The target was an HTH merR-type domain-containing protein from Pseudomonadota.

Target sequence: MTKQQFLTNAGVEVQTLEFWIEQQWLIPEQTATDMNFSDTDVARAHLIRDLKGDLGVNDEGIDVILHLVDQLHGLRRAFEQLQDDLQRPPSR

Starting nanobody binder, numbered sequentially along the chain: DVQLVESGGGLVQAGGSLRLSCAASGFTFSRDNMYWGRQAPGKGREWVSFIGSFGGITAYASSVKGRFTISRDNAKNTLYLQMNNLKPEDTALYYCAKEKHRYKGDGFSWGQGTQVTVSS

Structure prediction before any mutation:
């Protein structure tokens, strides 16, 4: 989706988005002329908004939480890959 | 411009040790999880180890657990794999890797690899 579609769907002002990208809290796909956003970017933005708005987490806390969430997702993906190797079906 | 450059491979006798390094650039190393993988001759790639961006969370394939230790130095942008009690079946091209985007599940960036050969 485009930047404008993302700002609308996530309910985020452009200055807020620029800050989140600067902090690497969001990493949209960048082309030569544009930014492209995915559904995972929208989900990420909703998480950040919930932490700030609903839970009152400051920016430093959000940075730590996103670090931890990313490590947990990475560990889950790694465990699935390592588990798949152990559970590999018999060769046919 | 993500760059991952592995080093420290070589020929070693069974029971020996090697320490692999991966020099990283073109991204914020301290924010990304890191991985080691390997590819043995005539076989597909397999995952070997994982380390979280803070360095405290680790995971290993069962075939290397207890023998290999993954670590990272975020100040030096360097990933390590300490390999002890090496076996001939550990012979492979070893790669470091990171996810292209840390939360999207959209594939991996790989280094060119460093060869490890374990003789009996």
């Amino acid at each position: 989706m485009t930047k404008q579609q993302f700002l609308t769907n996530a309910g985020v002002e452009v200055q807020t988005l620029e800050f989140w990208i600067e902090q690497q809290w969001l990493i949209p796909e960048q082309t030569a002329t544009d930014m492209n956003f995915s559904d995972t970017d929208v989900a990420r933005a909703h998480l950040i908004r919930d932490l700030k708005g609903d839970l009152g987490v400051n920016d430093e806390g959000i940075d730590v939480i996103l670090h931890l969430v990313d490590q947990l997702h990475g560990l889950r993906r790694a465990f699935e890959q390592l588990q798949d190797d152990l559970q590999r079906p018999p060769s046919r | 411009d993500v760059q991952l450059v592995e080093s420290g491979g070589g020929l070693v006798q069974a029971g020996g040790s090697l320490r692999l390094s991966c020099a990283a650039s073109g991204f914020t190393f301290s924010r990304d999880n890191m991985y080691w993988g390997r590819q043995a001759p005539g076989k597909g790639r397999e995952w070997v180890s994982f380390i979280g961006s803070f360095g405290g969370i680790t995971a290993y394939a069962s075939s290397v657990k207890g023998r290999f230790t993954i670590s990272r130095d975020n100040a030096k942008n360097t990933l390590y794999l300490q390999m002890n009690n090496l076996k001939p079946e550990d012979t492979a091209l070893y790669y470091c890797a990171k996810e292209k985007h840390r939360y999207k599940g959209d594939g991996f960036s790989w280094g060119q690899g460093t060869q490890v050969t374990v003789s009996s």

Every structure and effect described here came from computational prediction, and none was measured.

In the presence of F54R+Y103F, predicted binding appeared diminished. In the binder's CDR2, F54 had rested against target H67, L68 and Q71; arginine kept only H67 and formed a salt bridge with target D63. In CDR3, F103 lacked tyrosine's hydroxyl and lost the hydrogen bonds to target D41 and the I27 backbone. Either change could have been responsible.

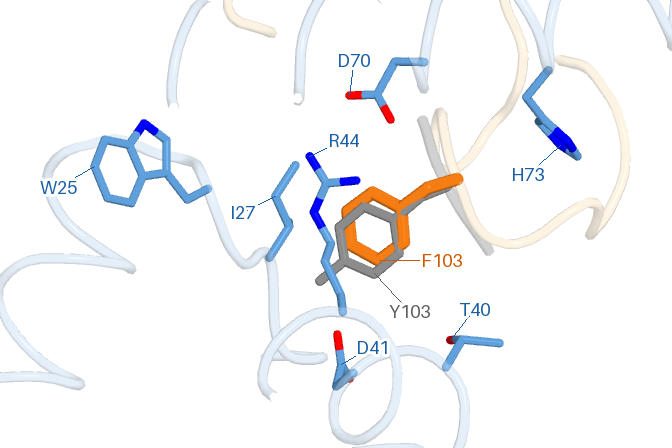
Y103F near target I27, D41 and R44, with the old side chain gray, the new one orange and target residues blue. The close-ups each come from a single predicted structure, whose polar contacts are dashed; the description keeps to bonds found in a majority of the models.

With R31Y installed, the nanobody was predicted to be a far superior binder, and it became the baseline. This CDR1 tyrosine lay against target Q24 and H67, as arginine had, but gave up the D63 salt bridge and H67 hydrogen bond. Binder H101 gained a hydrogen bond to the target's I27 backbone, while binder K104 lost one. A flat ring may have suited this patch better than a flexible, charged chain.

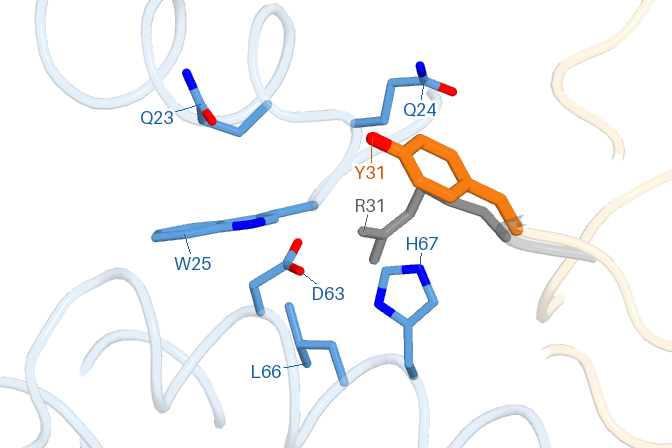
R31Y beside target Q24, D63 and H67.

Honestly, the Y31Q+Y103D mutant looked like a large step backward in predicted binding. Binder Q31 hydrogen-bonded to target Q24 but no longer leaned on H67. Binder D103 paired with target R44, yet lost tyrosine's hydrogen bonds and brought a negative charge close to target D41. Repulsion and the removal of both rings were plausible costs.

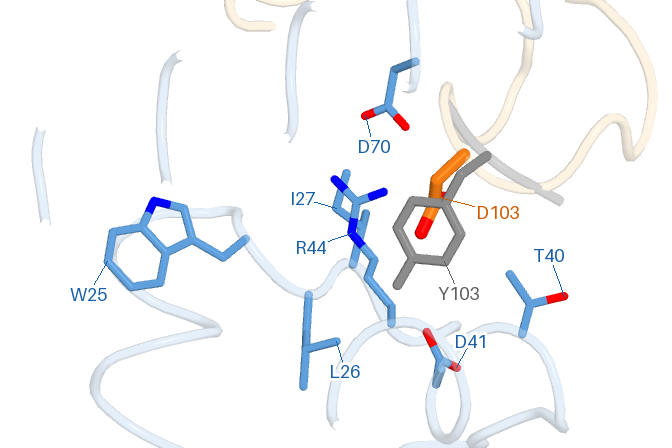
Y103D among target I27, D41 and R44.

When H101L was made in the baseline, predicted binding went down sharply. Leucine touched target I27 and E29, but its hydrocarbon side chain could not replace histidine's hydrogen bond to the I27 backbone. Binder Y35 also lost its hold on target G74 and A78. The exposed backbone of this target loop probably favored a polar partner.

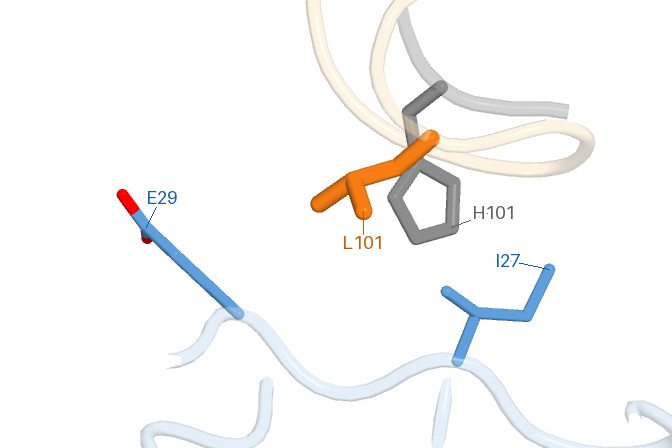
H101L next to target I27 and E29.

In the presence of N33Y, modelled binding appeared greatly diminished. The small CDR1 asparagine had hydrogen-bonded to the target's D70 backbone. Tyrosine instead pressed against target D70, Q71 and G74, and the binder shifted, separating its framework W47 from target Q81. The ring was probably too bulky for a site so close to the helix.

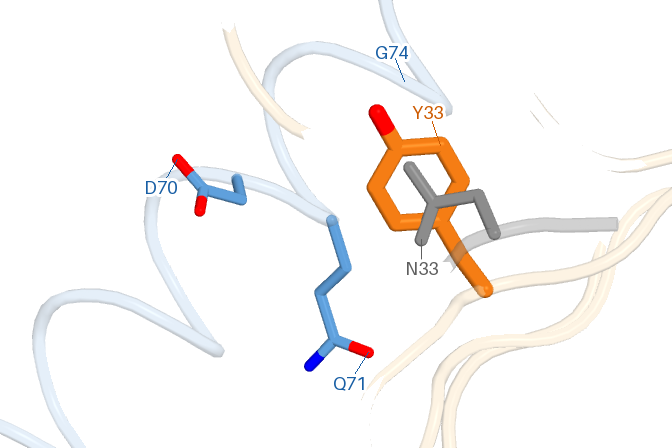
N33Y against target D70, Q71 and G74.

With F50H+K104N installed, the nanobody was expected to be an inferior binder. Its F50 had covered target G74, L75 and A78, a nonpolar stretch of helix, whereas the more polar histidine met Q71 and L75. The short, neutral binder N104 lost lysine's salt bridge to target D41. The binder also moved on the target, and the effects of the changes could not be separated.

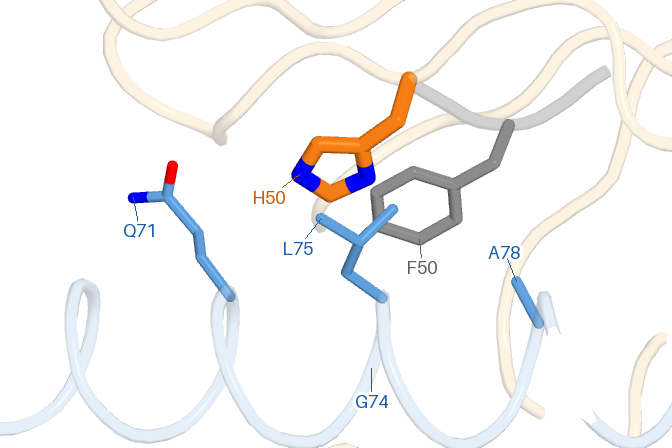
F50H near target Q71, G74, L75 and A78.

Honestly, the F54W+H101N mutant looked like an improvement in predicted binding, and both changes entered the baseline. Binder W54 spread a larger ring over the same target residues, V64, H67, L68 and Q71, and its backbone hydrogen-bonded to Q71. Binder N101 preserved the bond to the target's I27 backbone that leucine had lost, while neighboring R102 gained a salt bridge to target D70. Neither change could be credited alone.

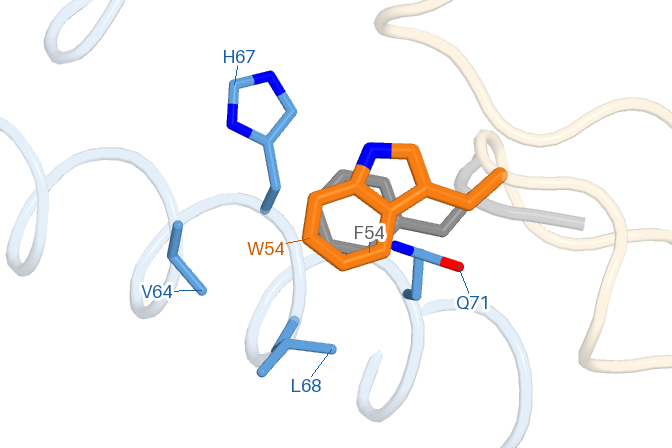
F54W beside target V64, H67, L68 and Q71.

When F50M+W54Y was introduced, predicted binding went down. Binder M50 retained target L75 and A78 but lost G74. Binder Y54 kept target H67 and L68 while giving up V64 and Q71. Both changes reduced coverage of the helix, which may have explained the decline.

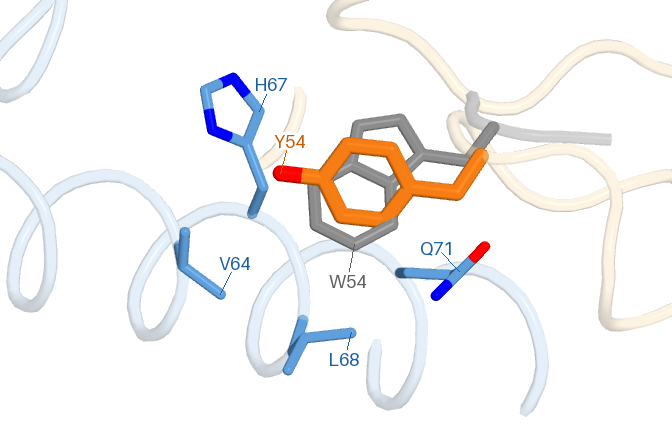
W54Y near target V64, H67, L68 and Q71.

In the presence of Y35F, computed binding appeared essentially unaffected, so the baseline kept tyrosine. Either ring at this CDR1 position rested on target A78. Tyrosine's hydrogen bond to the target's G74 backbone had already disappeared with F54W+H101N, so the hydroxyl probably had little left to contribute.

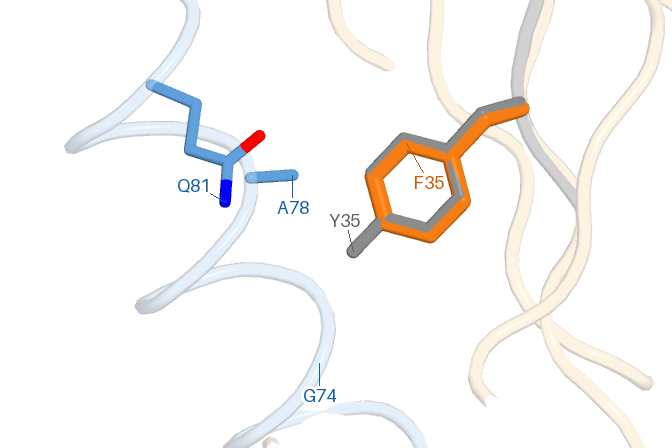
Y35F alongside target G74, A78 and Q81.

With F50V+N101D installed, the nanobody was predicted to be a far inferior binder. Its smaller V50 exchanged target G74 for F79, and its D101 only grazed target I27, losing the backbone hydrogen bond. Unlike asparagine or histidine, a charged aspartate side chain cannot donate such a bond, which may have mattered. Binder N33 and W54 also lost contacts, leaving the cause uncertain.

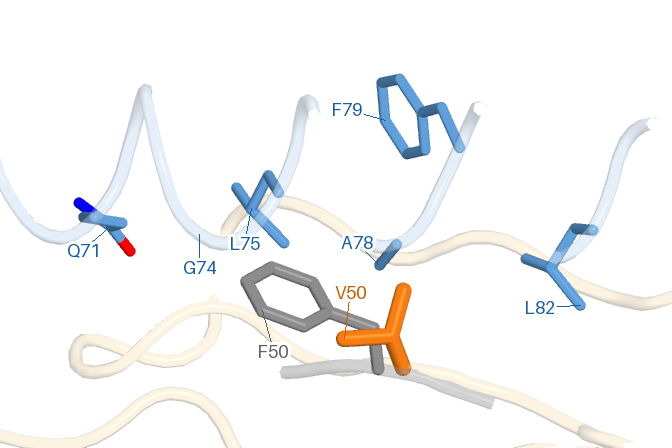
F50V among target G74, L75, A78 and F79.

Honestly, the D32Y mutant looked like a step forward in predicted binding, and it became the baseline. The CDR1 aspartate had made no lasting contact, and tyrosine merely brushed target Q24 and I27. Binder R102 gained contact with target H67 but lost some with D70 and R77. These contacts did not clearly explain the gain.

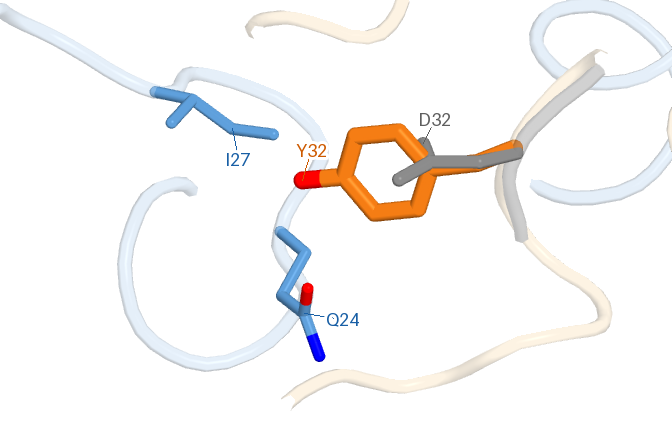
D32Y near target Q24 and I27.

When S53N was made in CDR2, predicted binding fell. Like serine, asparagine touched target Q71 and hydrogen-bonded to it, but the adjacent binder W54 lost its backbone bond to that residue. The longer side chain may have disturbed its neighbor's fit.

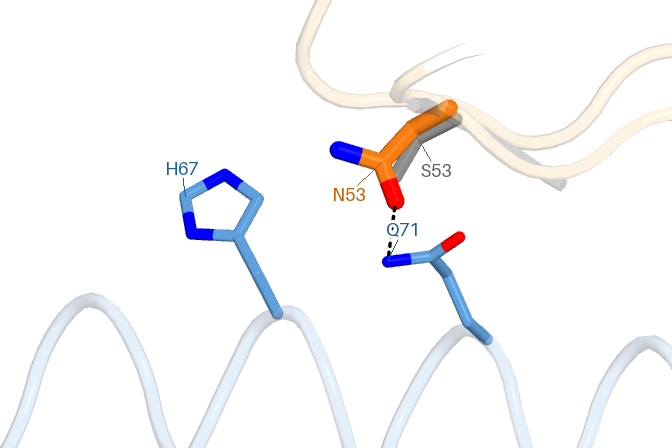
S53N beside target H67 and Q71.

In the presence of Y103H, modelled binding appeared much weaker. Histidine retained target L26, I27 and R44, including the I27 backbone bond, but lost the contact with T40 and the hydrogen bond to D41. Binder K104 also let go of target I27 and T40. The shorter side chain apparently could not span this site.

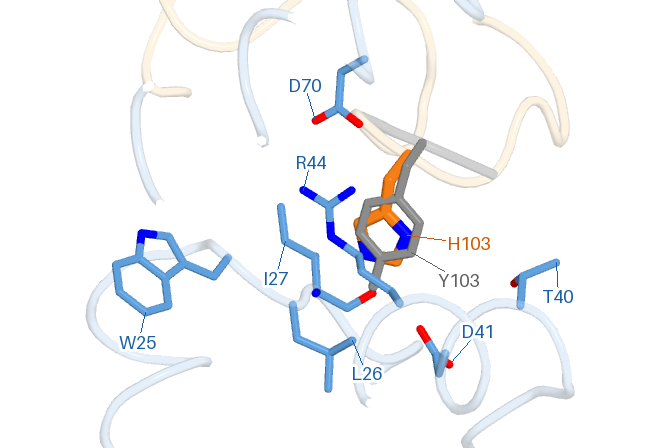
Y103H among target L26, I27, T40, D41 and R44.

With A59L installed, the nanobody was predicted to be a roughly equivalent binder, and the change was not kept. The CDR2 alanine had scarcely reached the target, whereas leucine settled against target L75, A78 and F79. Added hydrophobic contact brought no evident benefit here.

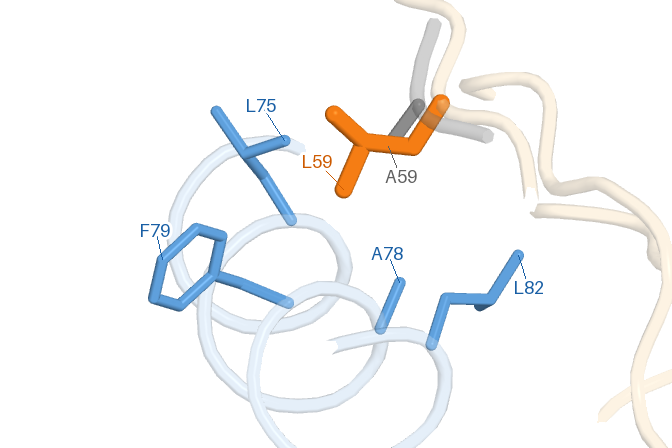
A59L near target L75, A78, F79 and L82.

Honestly, the Y31K+K104Y mutant looked like a major setback for predicted binding. Binder K31 kept target Q24 and H67 and restored the D63 salt bridge, resembling the less favored starting arginine. Binder Y104 replaced the salt bridge to target D41 with a hydrogen bond and lost the bond to the I27 backbone. Losing the ring at one site, the charge at the other, or both could have hurt.

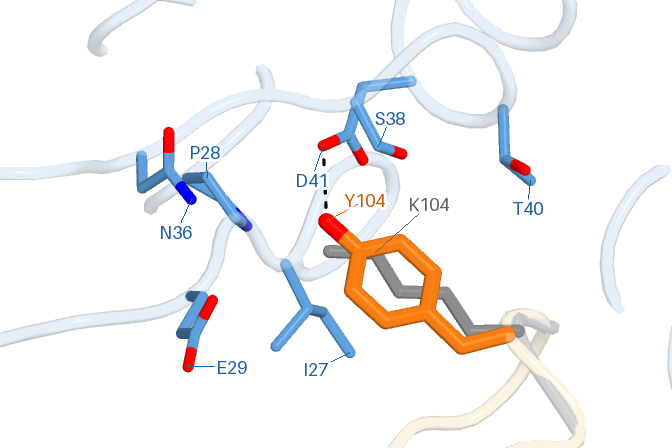
K104Y beside target I27, T40 and D41.

When Y103W was introduced, predicted binding dropped steeply. Tryptophan still lay against target L26, I27 and R44, and its backbone bonded to target R77, but tyrosine's hydrogen bonds to I27 and D41 disappeared. Binder K104 lost its bond to target I27 too. A larger ring seemed no substitute for a well-placed hydroxyl.

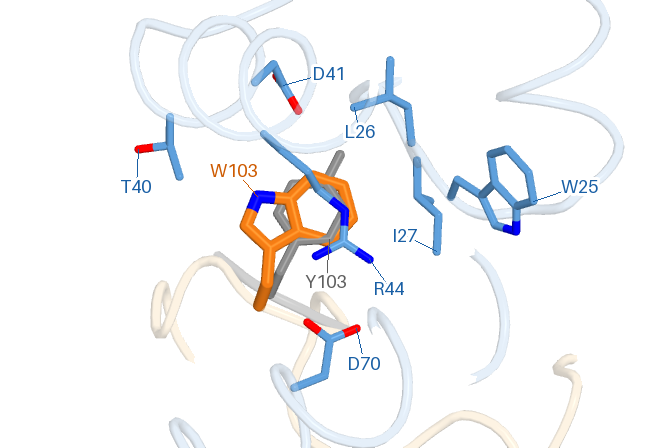
Y103W among target L26, I27, D41 and R44.

In the presence of T58Y, computed binding appeared about the same, and the baseline stood. Both side chains at this CDR2 position only skimmed target L75, so the added bulk probably had little to engage.

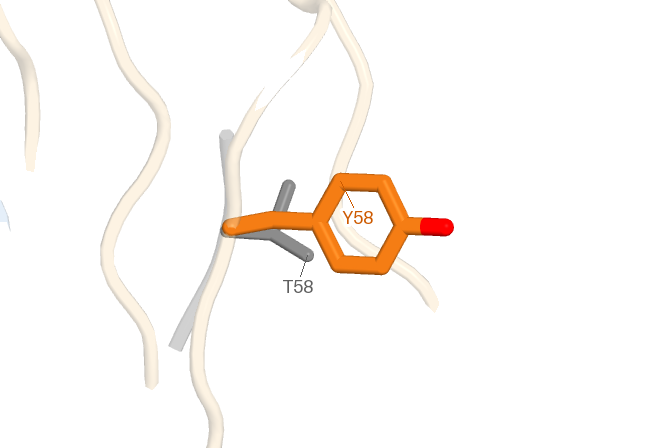
T58Y, with no target residue close enough to be drawn.

The best design carried R31Y+D32Y+F54W+H101N and was predicted to bind far better than the start, with a confidently modelled interface.

Final sequence: DVQLVESGGGLVQAGGSLRLSCAASGFTFSYYNMYWGRQAPGKGREWVSFIGSWGGITAYASSVKGRFTISRDNAKNTLYLQMNNLKPEDTALYYCAKEKNRYKGDGFSWGQGTQVTVSS

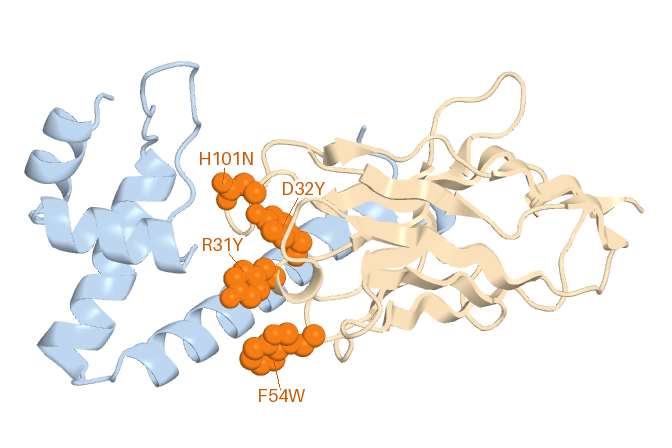
The final complex, with the target pale blue, the binder pale orange and side chains that differ from the start as orange spheres.

Overall, the predictions favored aromatic binder residues along the target's helical surface: Y31 against Q24 and H67, F50 over G74, L75 and A78, and W54 across V64, H67, L68 and Q71, although positions 50 and 54 were only changed in pairs with other changes. Small polar residues, binder N33 and S53, suited the space beside target D70 and Q71. Binder Y32 was also favored, for unclear reasons.

Around target I27 and D41, the predictions favored precise polar contacts from CDR3: asparagine or histidine at 101, tyrosine at 103 and probably lysine at 104. Every replacement of binder Y103 lost the hydrogen bond to target D41 and appeared in a poorer mutant. Binder E99 and R102 formed salt bridges to target R77 and D70, binder T28 bonded to target Q24, and binder W47 met target Q81 and L82, but none was varied. The predictions argued against extra bulk at binder 33 or 53, leucine at 101 and, less certainly, acidic residues at 101 or 103. Larger side chains at binder 58 or 59 offered no clear predicted gain.